# Substitutions in a nanobody against ThiS

The target is the bacterial thiamine biosynthesis protein ThiS: MSVTIYLNQQAIELIASSSLQQLHSQLNLPAQGCVFSINGHVVPKSEWEQTMLSSGDQISLFQAIAGG

The starting nanobody, numbered sequentially along its chain: QVQLVETGGGLVQPGGSLRLSCTASGFTFSGYAMNWVRQAPGKGLEWLSGIDGKTGKAYYADSVKGRFTISRDNAKNTLYLQMNSLQPDDTAVYFCARISLDPDPNDDDYWGQGTQVTVSS

The two are predicted to dock like this:
């Protein structure tokens, strides 16, 4: 079974029971500076693995450009 | 504890300017990159700009490049966003944020409460 989520308004099909961590891994992006929100609510990095995605979720992703 | 407090929001007419401030406490401000992020009504988060702690190098999203200027005053623990040529679609809550560069999931991000900017014709 699959679910459809909207990442920055782009539809993406995922396997049912996919987590936010699995979505991040599929995008092949580093964790550094990445911020996700789901339906307007920020999801802390410590919660990505436990956060399961549902069809219709509106997900925003950005990567802060960082230096130190 | 880390605290970030935004001020300077308000109502402006199209074409107007505002300067946002973010006062930081609870950490060594000069050691961290800082960011501005906004959320328009009914929309997701949009990263706008970041600034390095040590070098002060500034980075901008294409949507605001040339209109917005990020700066910091490390002596005052304050981050700034100068916003020029504002248009109605810049209407949003503007947040300052310290976003973690450490891959360890236990290193948290910190957000201010946000300040409302409304651009109304």

All structures and binding outcomes here come from computation, and none has been measured.

## p.Leu101Gly

The substitution p.Leu101Gly, in the binder's CDR3, gives a large predicted gain and becomes the running best. Leucine rests against target Ala66, whereas glycine only grazes Gln32, Ala66 and Gly67.

Elsewhere, CDR1 engages: binder Tyr32 meets target Gly68, and binder Ala33 touches Ile65 and forms a backbone hydrogen bond with Gly67. Binder Asp52 loses Gly67, and binder Ile99 loses Phe62. Removing the side chain may let the target's C-terminal tail settle against CDR1.

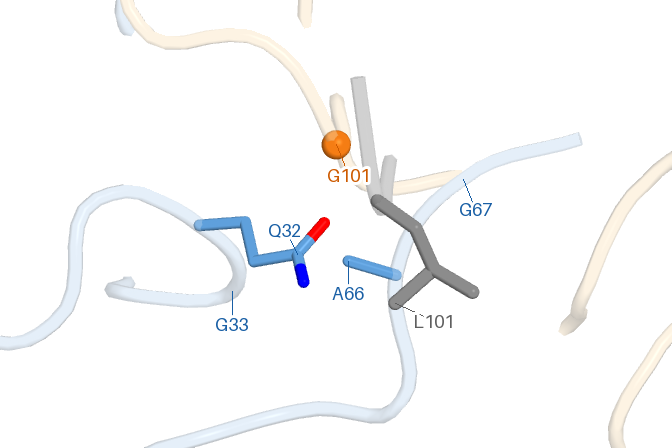
The site of p.Leu101Gly, with the old side chain gray, the new residue orange, and target Gln32, Gly33, Ala66 and Gly67 blue. Throughout, dashed lines are the polar contacts of just the one model drawn; the discussion ignores those that don't recur across predictions.

## p.Ser100Ile

Next door in CDR3, p.Ser100Ile scores below the running best and is dropped. Serine lightly brushes target Gln32, Gly33, Lys45, Ala66 and Gly67, while isoleucine presses against Lys45. A bulky, branched hydrophobic group may fit poorly between that lysine and the tail.

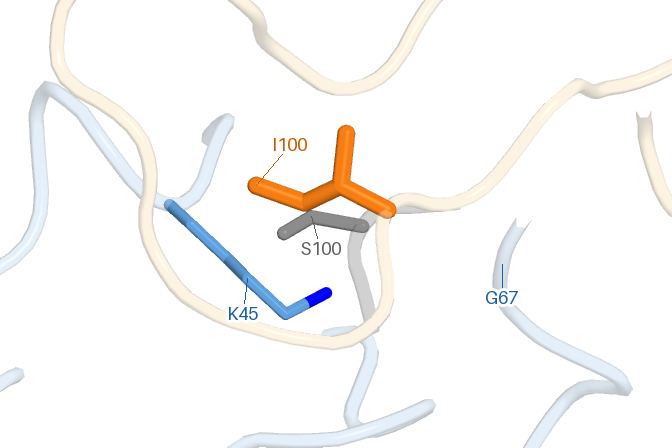
Binder p.Ser100Ile beside target Lys45 and Gly67.

## p.Asp102Trp

The CDR3 mutant p.Asp102Trp is predicted to bind better and is carried forward. Aspartate hardly reaches target Lys45, but the tryptophan's backbone accepts a hydrogen bond from it, and binder Asp109 now also lies against that lysine. Because the new bond uses the main chain, the benefit may come from loop shape more than from the aromatic ring.

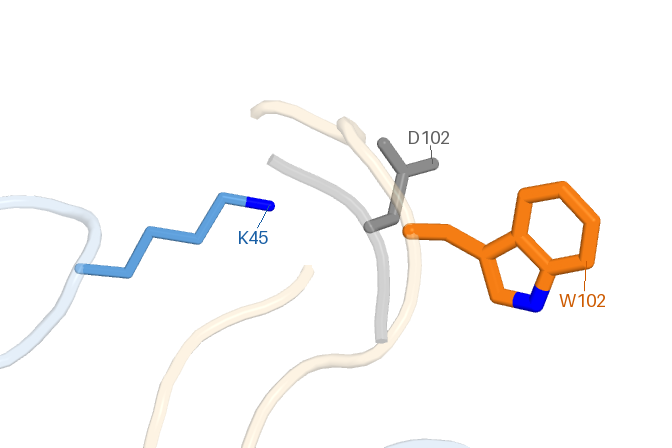
Binder p.Asp102Trp with target Lys45.

## p.Ser100Ala

With p.Ser100Ala, the mutant scores above the running best and replaces it. In the Trp102 background, this CDR3 serine hydrogen-bonds to target Lys45. Alanine gives up that bond and only skims Gln32, Gly33, Lys45, Ala66 and Gly67. The contacts do not explain the gain, although the comparison with isoleucine suggests that the position suits a small residue.

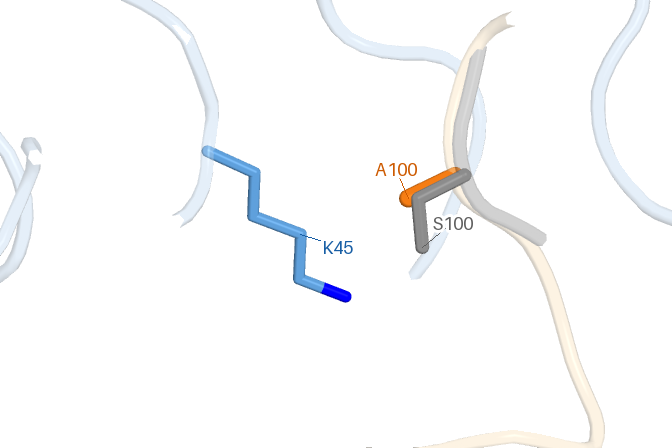
Binder p.Ser100Ala near target Lys45.

## p.Asp108Asn

Further along CDR3, p.Asp108Asn brings a large predicted loss and is set aside. Aspartate hydrogen-bonds to the backbone of target Lys45 and Ser46 and to the Ser46 side chain. Asparagine still touches Ser46 but makes none of these bonds. Both target residues lie in a helix, where exposed backbone NH groups would plausibly favor a charged carboxylate over a neutral amide.

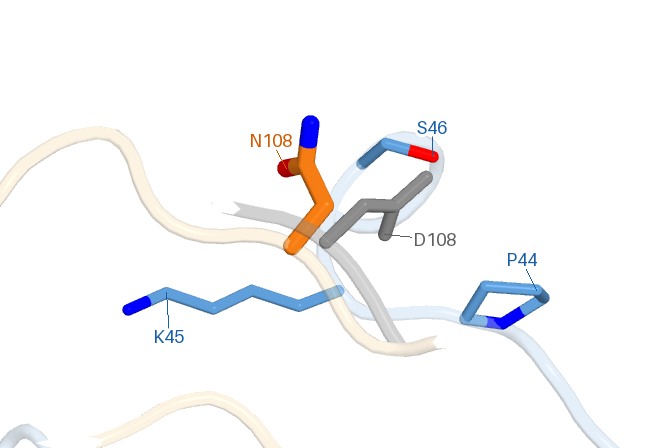
Binder p.Asp108Asn with target Pro44, Lys45 and Ser46.

## p.Asp109Glu

Lengthening the neighboring CDR3 acid with p.Asp109Glu gives a mutant that scores far below the running best, so Asp109 stays. Glutamate keeps the contact with target Pro44 and the bond to the Lys45 backbone but no longer nestles against Lys45.

Binder Gln39 and Asp108 lose their bonds to the backbone of target Gly40 and Lys45, respectively. New contacts from binder Ala100 to Lys45 and from Trp102 to target Ala31 do not compensate. The charge is unchanged, so the extra methylene probably shifts the surrounding interface.

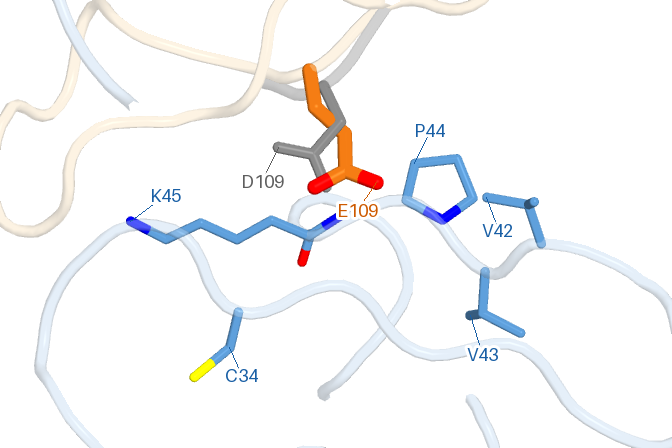
Binder p.Asp109Glu among target Cys34, Val42, Val43, Pro44 and Lys45.

## p.Asn35Phe

In CDR1, p.Asn35Phe is predicted to bind far worse and is not kept. Asparagine sits against target Ile65 and hydrogen-bonds to its backbone. The mutant cannot be placed reliably on the target, so its contacts are unknown. A phenyl ring cannot make that bond and may also be too large for the space.

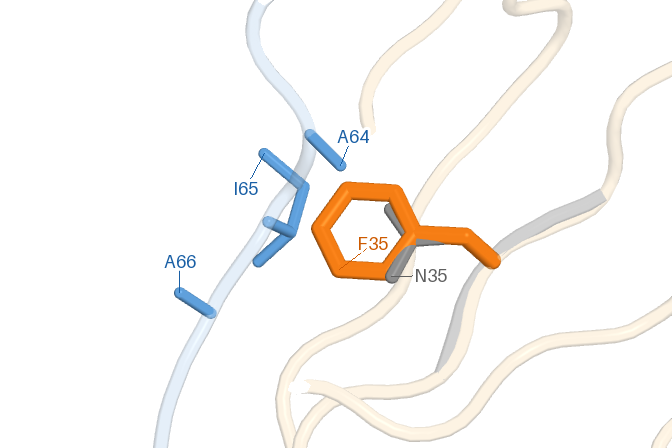
Binder p.Asn35Phe laid onto the earlier design's pose, with target Ala64, Ile65 and Ala66.

## p.Trp102Ser

Back in CDR3, p.Trp102Ser yields a predicted gain and becomes the running best. With Ala100 present, the tryptophan's backbone bonds to target Gln32, whereas serine's bonds to both Gln32 and Lys45. The backbones of binder Asp104 and Asp107 also gain bonds to Lys45, and Ala100 settles against it. A small, uncharged residue may help the loop gather its carbonyl oxygens around the lysine's positive charge.

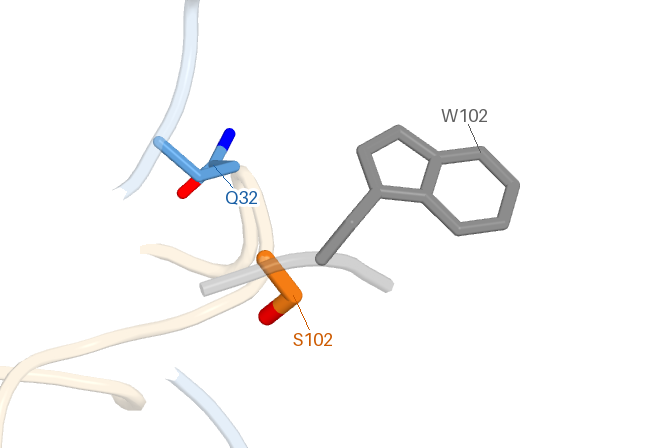
Binder p.Trp102Ser beside target Gln32.

## p.Asp107Gly

A predicted loss follows from p.Asp107Gly in CDR3, and the running best stands. Aspartate's backbone bond to target Lys45 gives way to a faint contact. Binder Ser102 and Pro105 gain backbone bonds to target Gly68 and Lys45, respectively, but binder Tyr32 loses Gly68, Ile99 loses its bond to Gly67, and Ala100 loses Lys45. Glycine's flexibility may allow a less favorable loop arrangement.

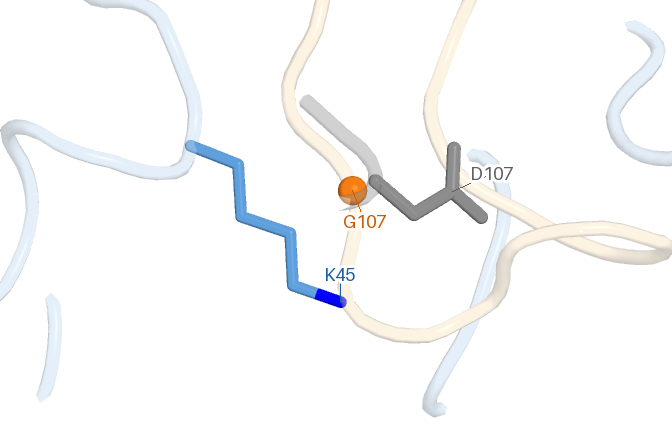
Binder p.Asp107Gly near target Lys45.

## p.Gly101Gln

The mutant p.Gly101Gln scores below the running best, so CDR3 retains its glycine. Where glycine makes only glancing contact, glutamine lies against target Ala66 and Gly67 and bonds to the backbone of Gly67 and Gly68. Binder Asn35 also picks up Ala64.

However, binder Tyr32 loses Gly68, and the backbone bonds from Ile99 to Gly67 and from Ser102 to target Gln32 disappear. As with leucine, a side chain here seems to make its own contacts at the expense of others.

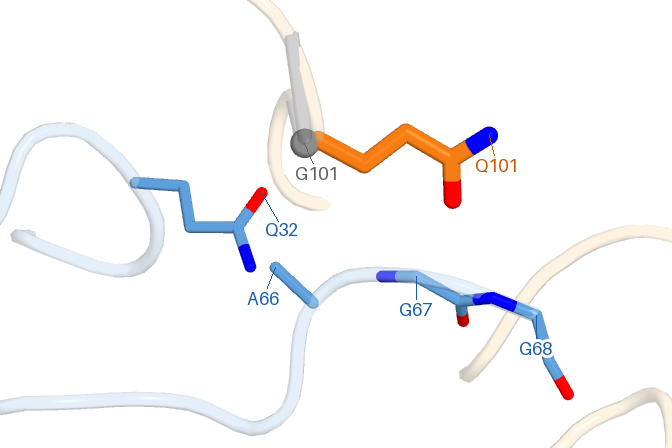
Binder p.Gly101Gln with target Gln32, Ala66, Gly67 and Gly68.

## p.Asp108Glu

The CDR3 substitution p.Asp108Glu gives a predicted loss and is discarded. Aspartate's bonds to target Lys45 and Ser46 vanish, and glutamate finds no lasting partner. Binder Pro105 gains Ser46, but binder Leu45, Ala100 and Ser102 lose contacts with target Val42, Lys45 and Gln32, respectively. Negative charge appears insufficient when the side chain is too long.

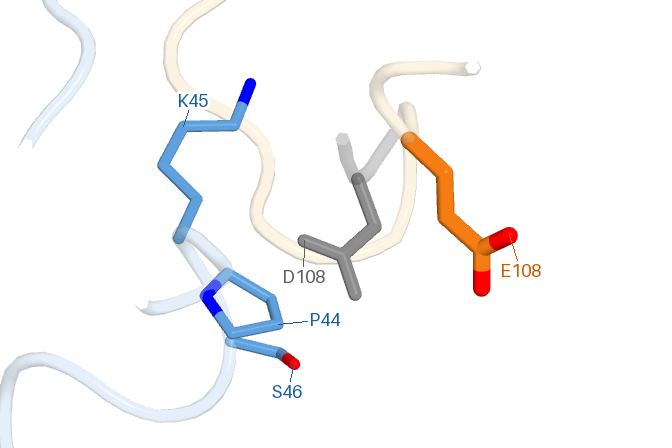
Binder p.Asp108Glu beside target Pro44, Lys45 and Ser46.

## p.Asp108Thr

At the same position, p.Asp108Thr is predicted to bind much worse, and aspartate remains. Threonine preserves the bonds to target Ser46 but misses the Lys45 backbone. Binder Ala100 again loses Lys45, and Ser102 loses Gln32. Taken together, the variants suggest that both charge and reach matter, with the neutral replacements costing most.

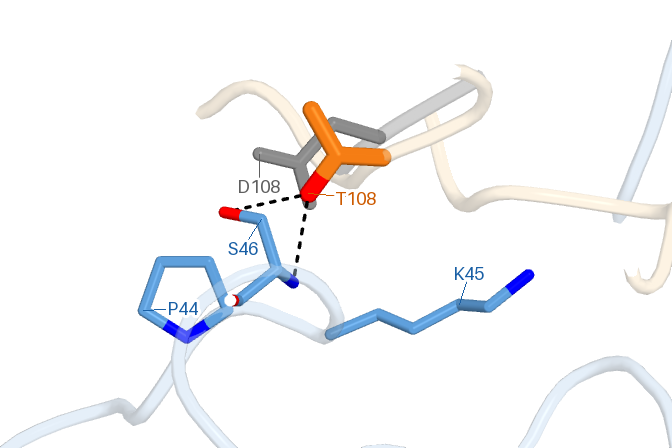
Binder p.Asp108Thr near target Pro44, Lys45 and Ser46.

## p.Asn35Asp

The CDR1 mutant p.Asn35Asp scores about level with the running best and is not adopted. Like asparagine, aspartate touches target Ile65 and bonds to its backbone. It adds a contact with Ala64, while binder Ile99 gains Ala66. Set against phenylalanine, this suggests that compact size and hydrogen bonding matter more here than charge.

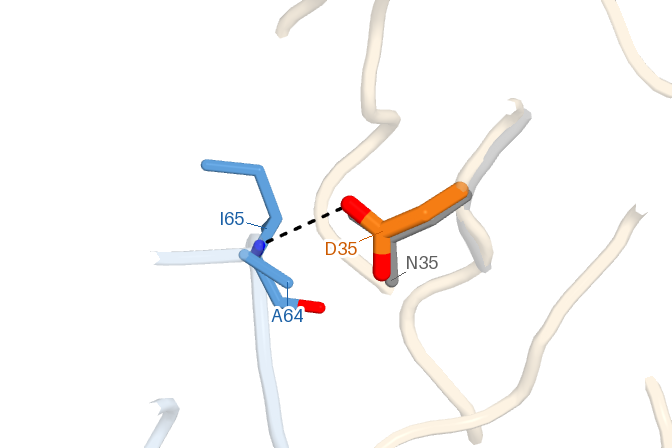
Binder p.Asn35Asp with target Ala64 and Ile65.

## p.Tyr59Asp

In CDR2, p.Tyr59Asp leaves predicted binding essentially unchanged, and tyrosine stays. The ring leans on target Ile65, whereas aspartate has no persistent contact. Binder Ile99 gains Ala66. The ring seems dispensable, perhaps because binder Ala33, Asn35 and Trp47 also cover Ile65.

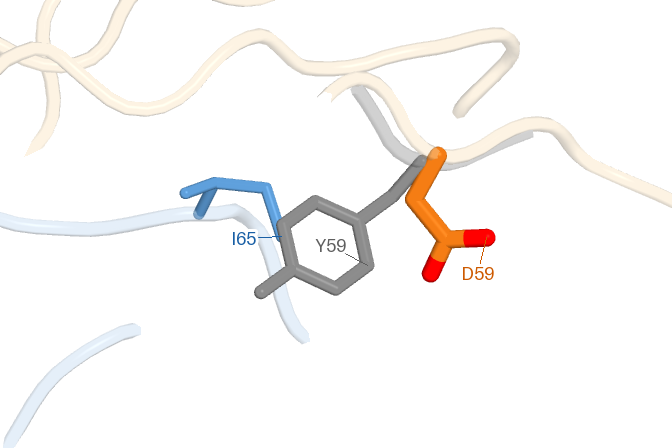
Binder p.Tyr59Asp beside target Ile65.

## p.Tyr32Arg

Neither a predicted gain nor a loss comes from p.Tyr32Arg in CDR1, so the running best holds. Tyrosine lies against target Gly68, and arginine against both Gly67 and Gly68, while binder Asn35 gains Ala64. Either large side chain can apparently offer a surface for the end of the tail.

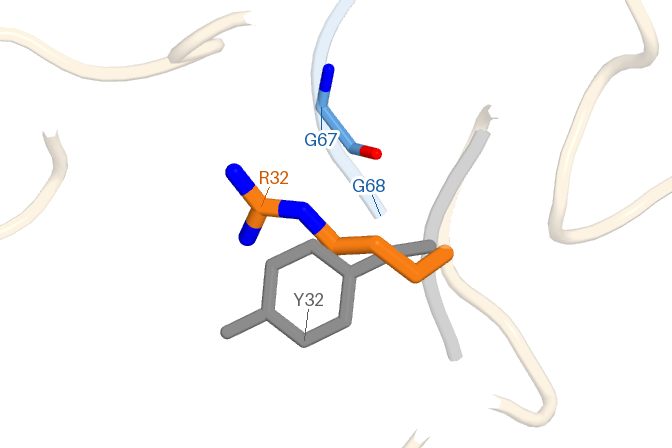
Binder p.Tyr32Arg with target Gly67 and Gly68.

## p.Gly31Ser

The adjacent CDR1 mutant p.Gly31Ser scores roughly on a par with the running best and is not carried forward. Glycine and serine both merely brush target Gly67 and Gly68, as expected for a position at the rim of the interface.

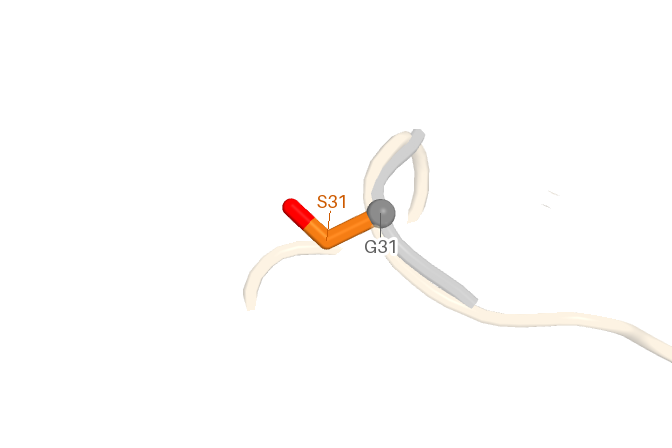
Binder p.Gly31Ser, with no target residue close enough to be drawn.

## p.Ala33Val

Also in CDR1, p.Ala33Val produces a large predicted loss, and alanine is retained. Both residues contact target Ile65 and Ala66 and make the backbone bond with Gly67. Valine additionally presses on Gly67, and binder Ile99 trades Ala64 for Ala66. These modest changes do not readily explain so large a loss, though the branched side chain may crowd the tail.

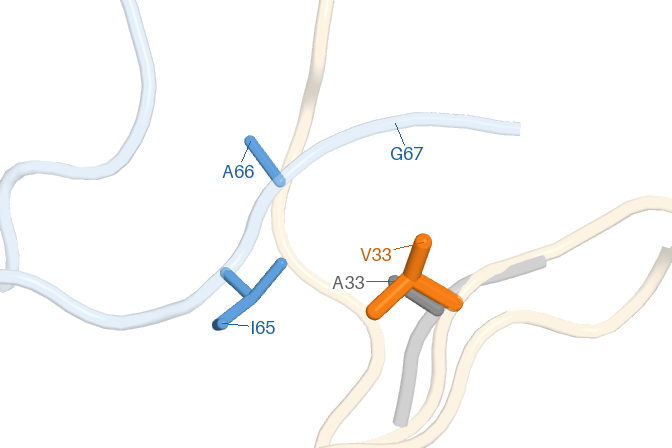
Binder p.Ala33Val among target Ile65, Ala66 and Gly67.

## The design with p.Ser100Ala, p.Leu101Gly and p.Asp102Ser

The overall best design carries these three CDR3 substitutions, reaching Ser102 by way of tryptophan. It is predicted to bind far better than the start, and its interface is modelled with confidence.

Its sequence is: QVQLVETGGGLVQPGGSLRLSCTASGFTFSGYAMNWVRQAPGKGLEWLSGIDGKTGKAYYADSVKGRFTISRDNAKNTLYLQMNSLQPDDTAVYFCARIAGSPDPNDDDYWGQGTQVTVSS

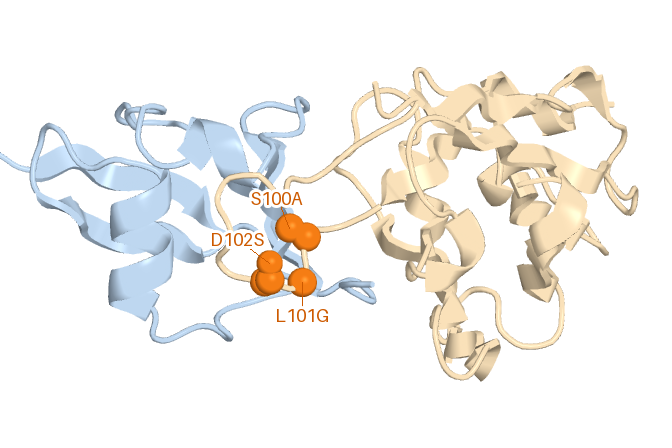
The whole final complex, with the target pale blue, the binder pale orange and the side chains that differ from the start as orange spheres.

## What the predictions favor against ThiS

The predictions favor a binder that leaves room for the target's tail, Ile65 to Gly68, and holds it by its backbone. Binder Ala33 and Ile99 bond to Gly67, and a compact polar residue at binder position 35, asparagine or aspartate, bonds to Ile65. Glycine does best at position 101.

Around target Lys45 and Ser46, they favor aspartate at binder positions 108 and 109, small residues at 100 and 102, and Asp107 over glycine, with the CDR3 backbone bonding to the lysine. The binder's hydrophobic framework residues Val37, Leu45, Trp47 and Trp111 cover a patch including target Val35, Val42, Phe62 and Ile65, although no mutant tests them.

Binder positions 31, 32 and 59 tolerate the replacements tried. The predictions disfavor added bulk at 33, 35, 100 and 101, a longer acid at 108 or 109, and loss of the charge at 108, even when a substitution brings new contacts.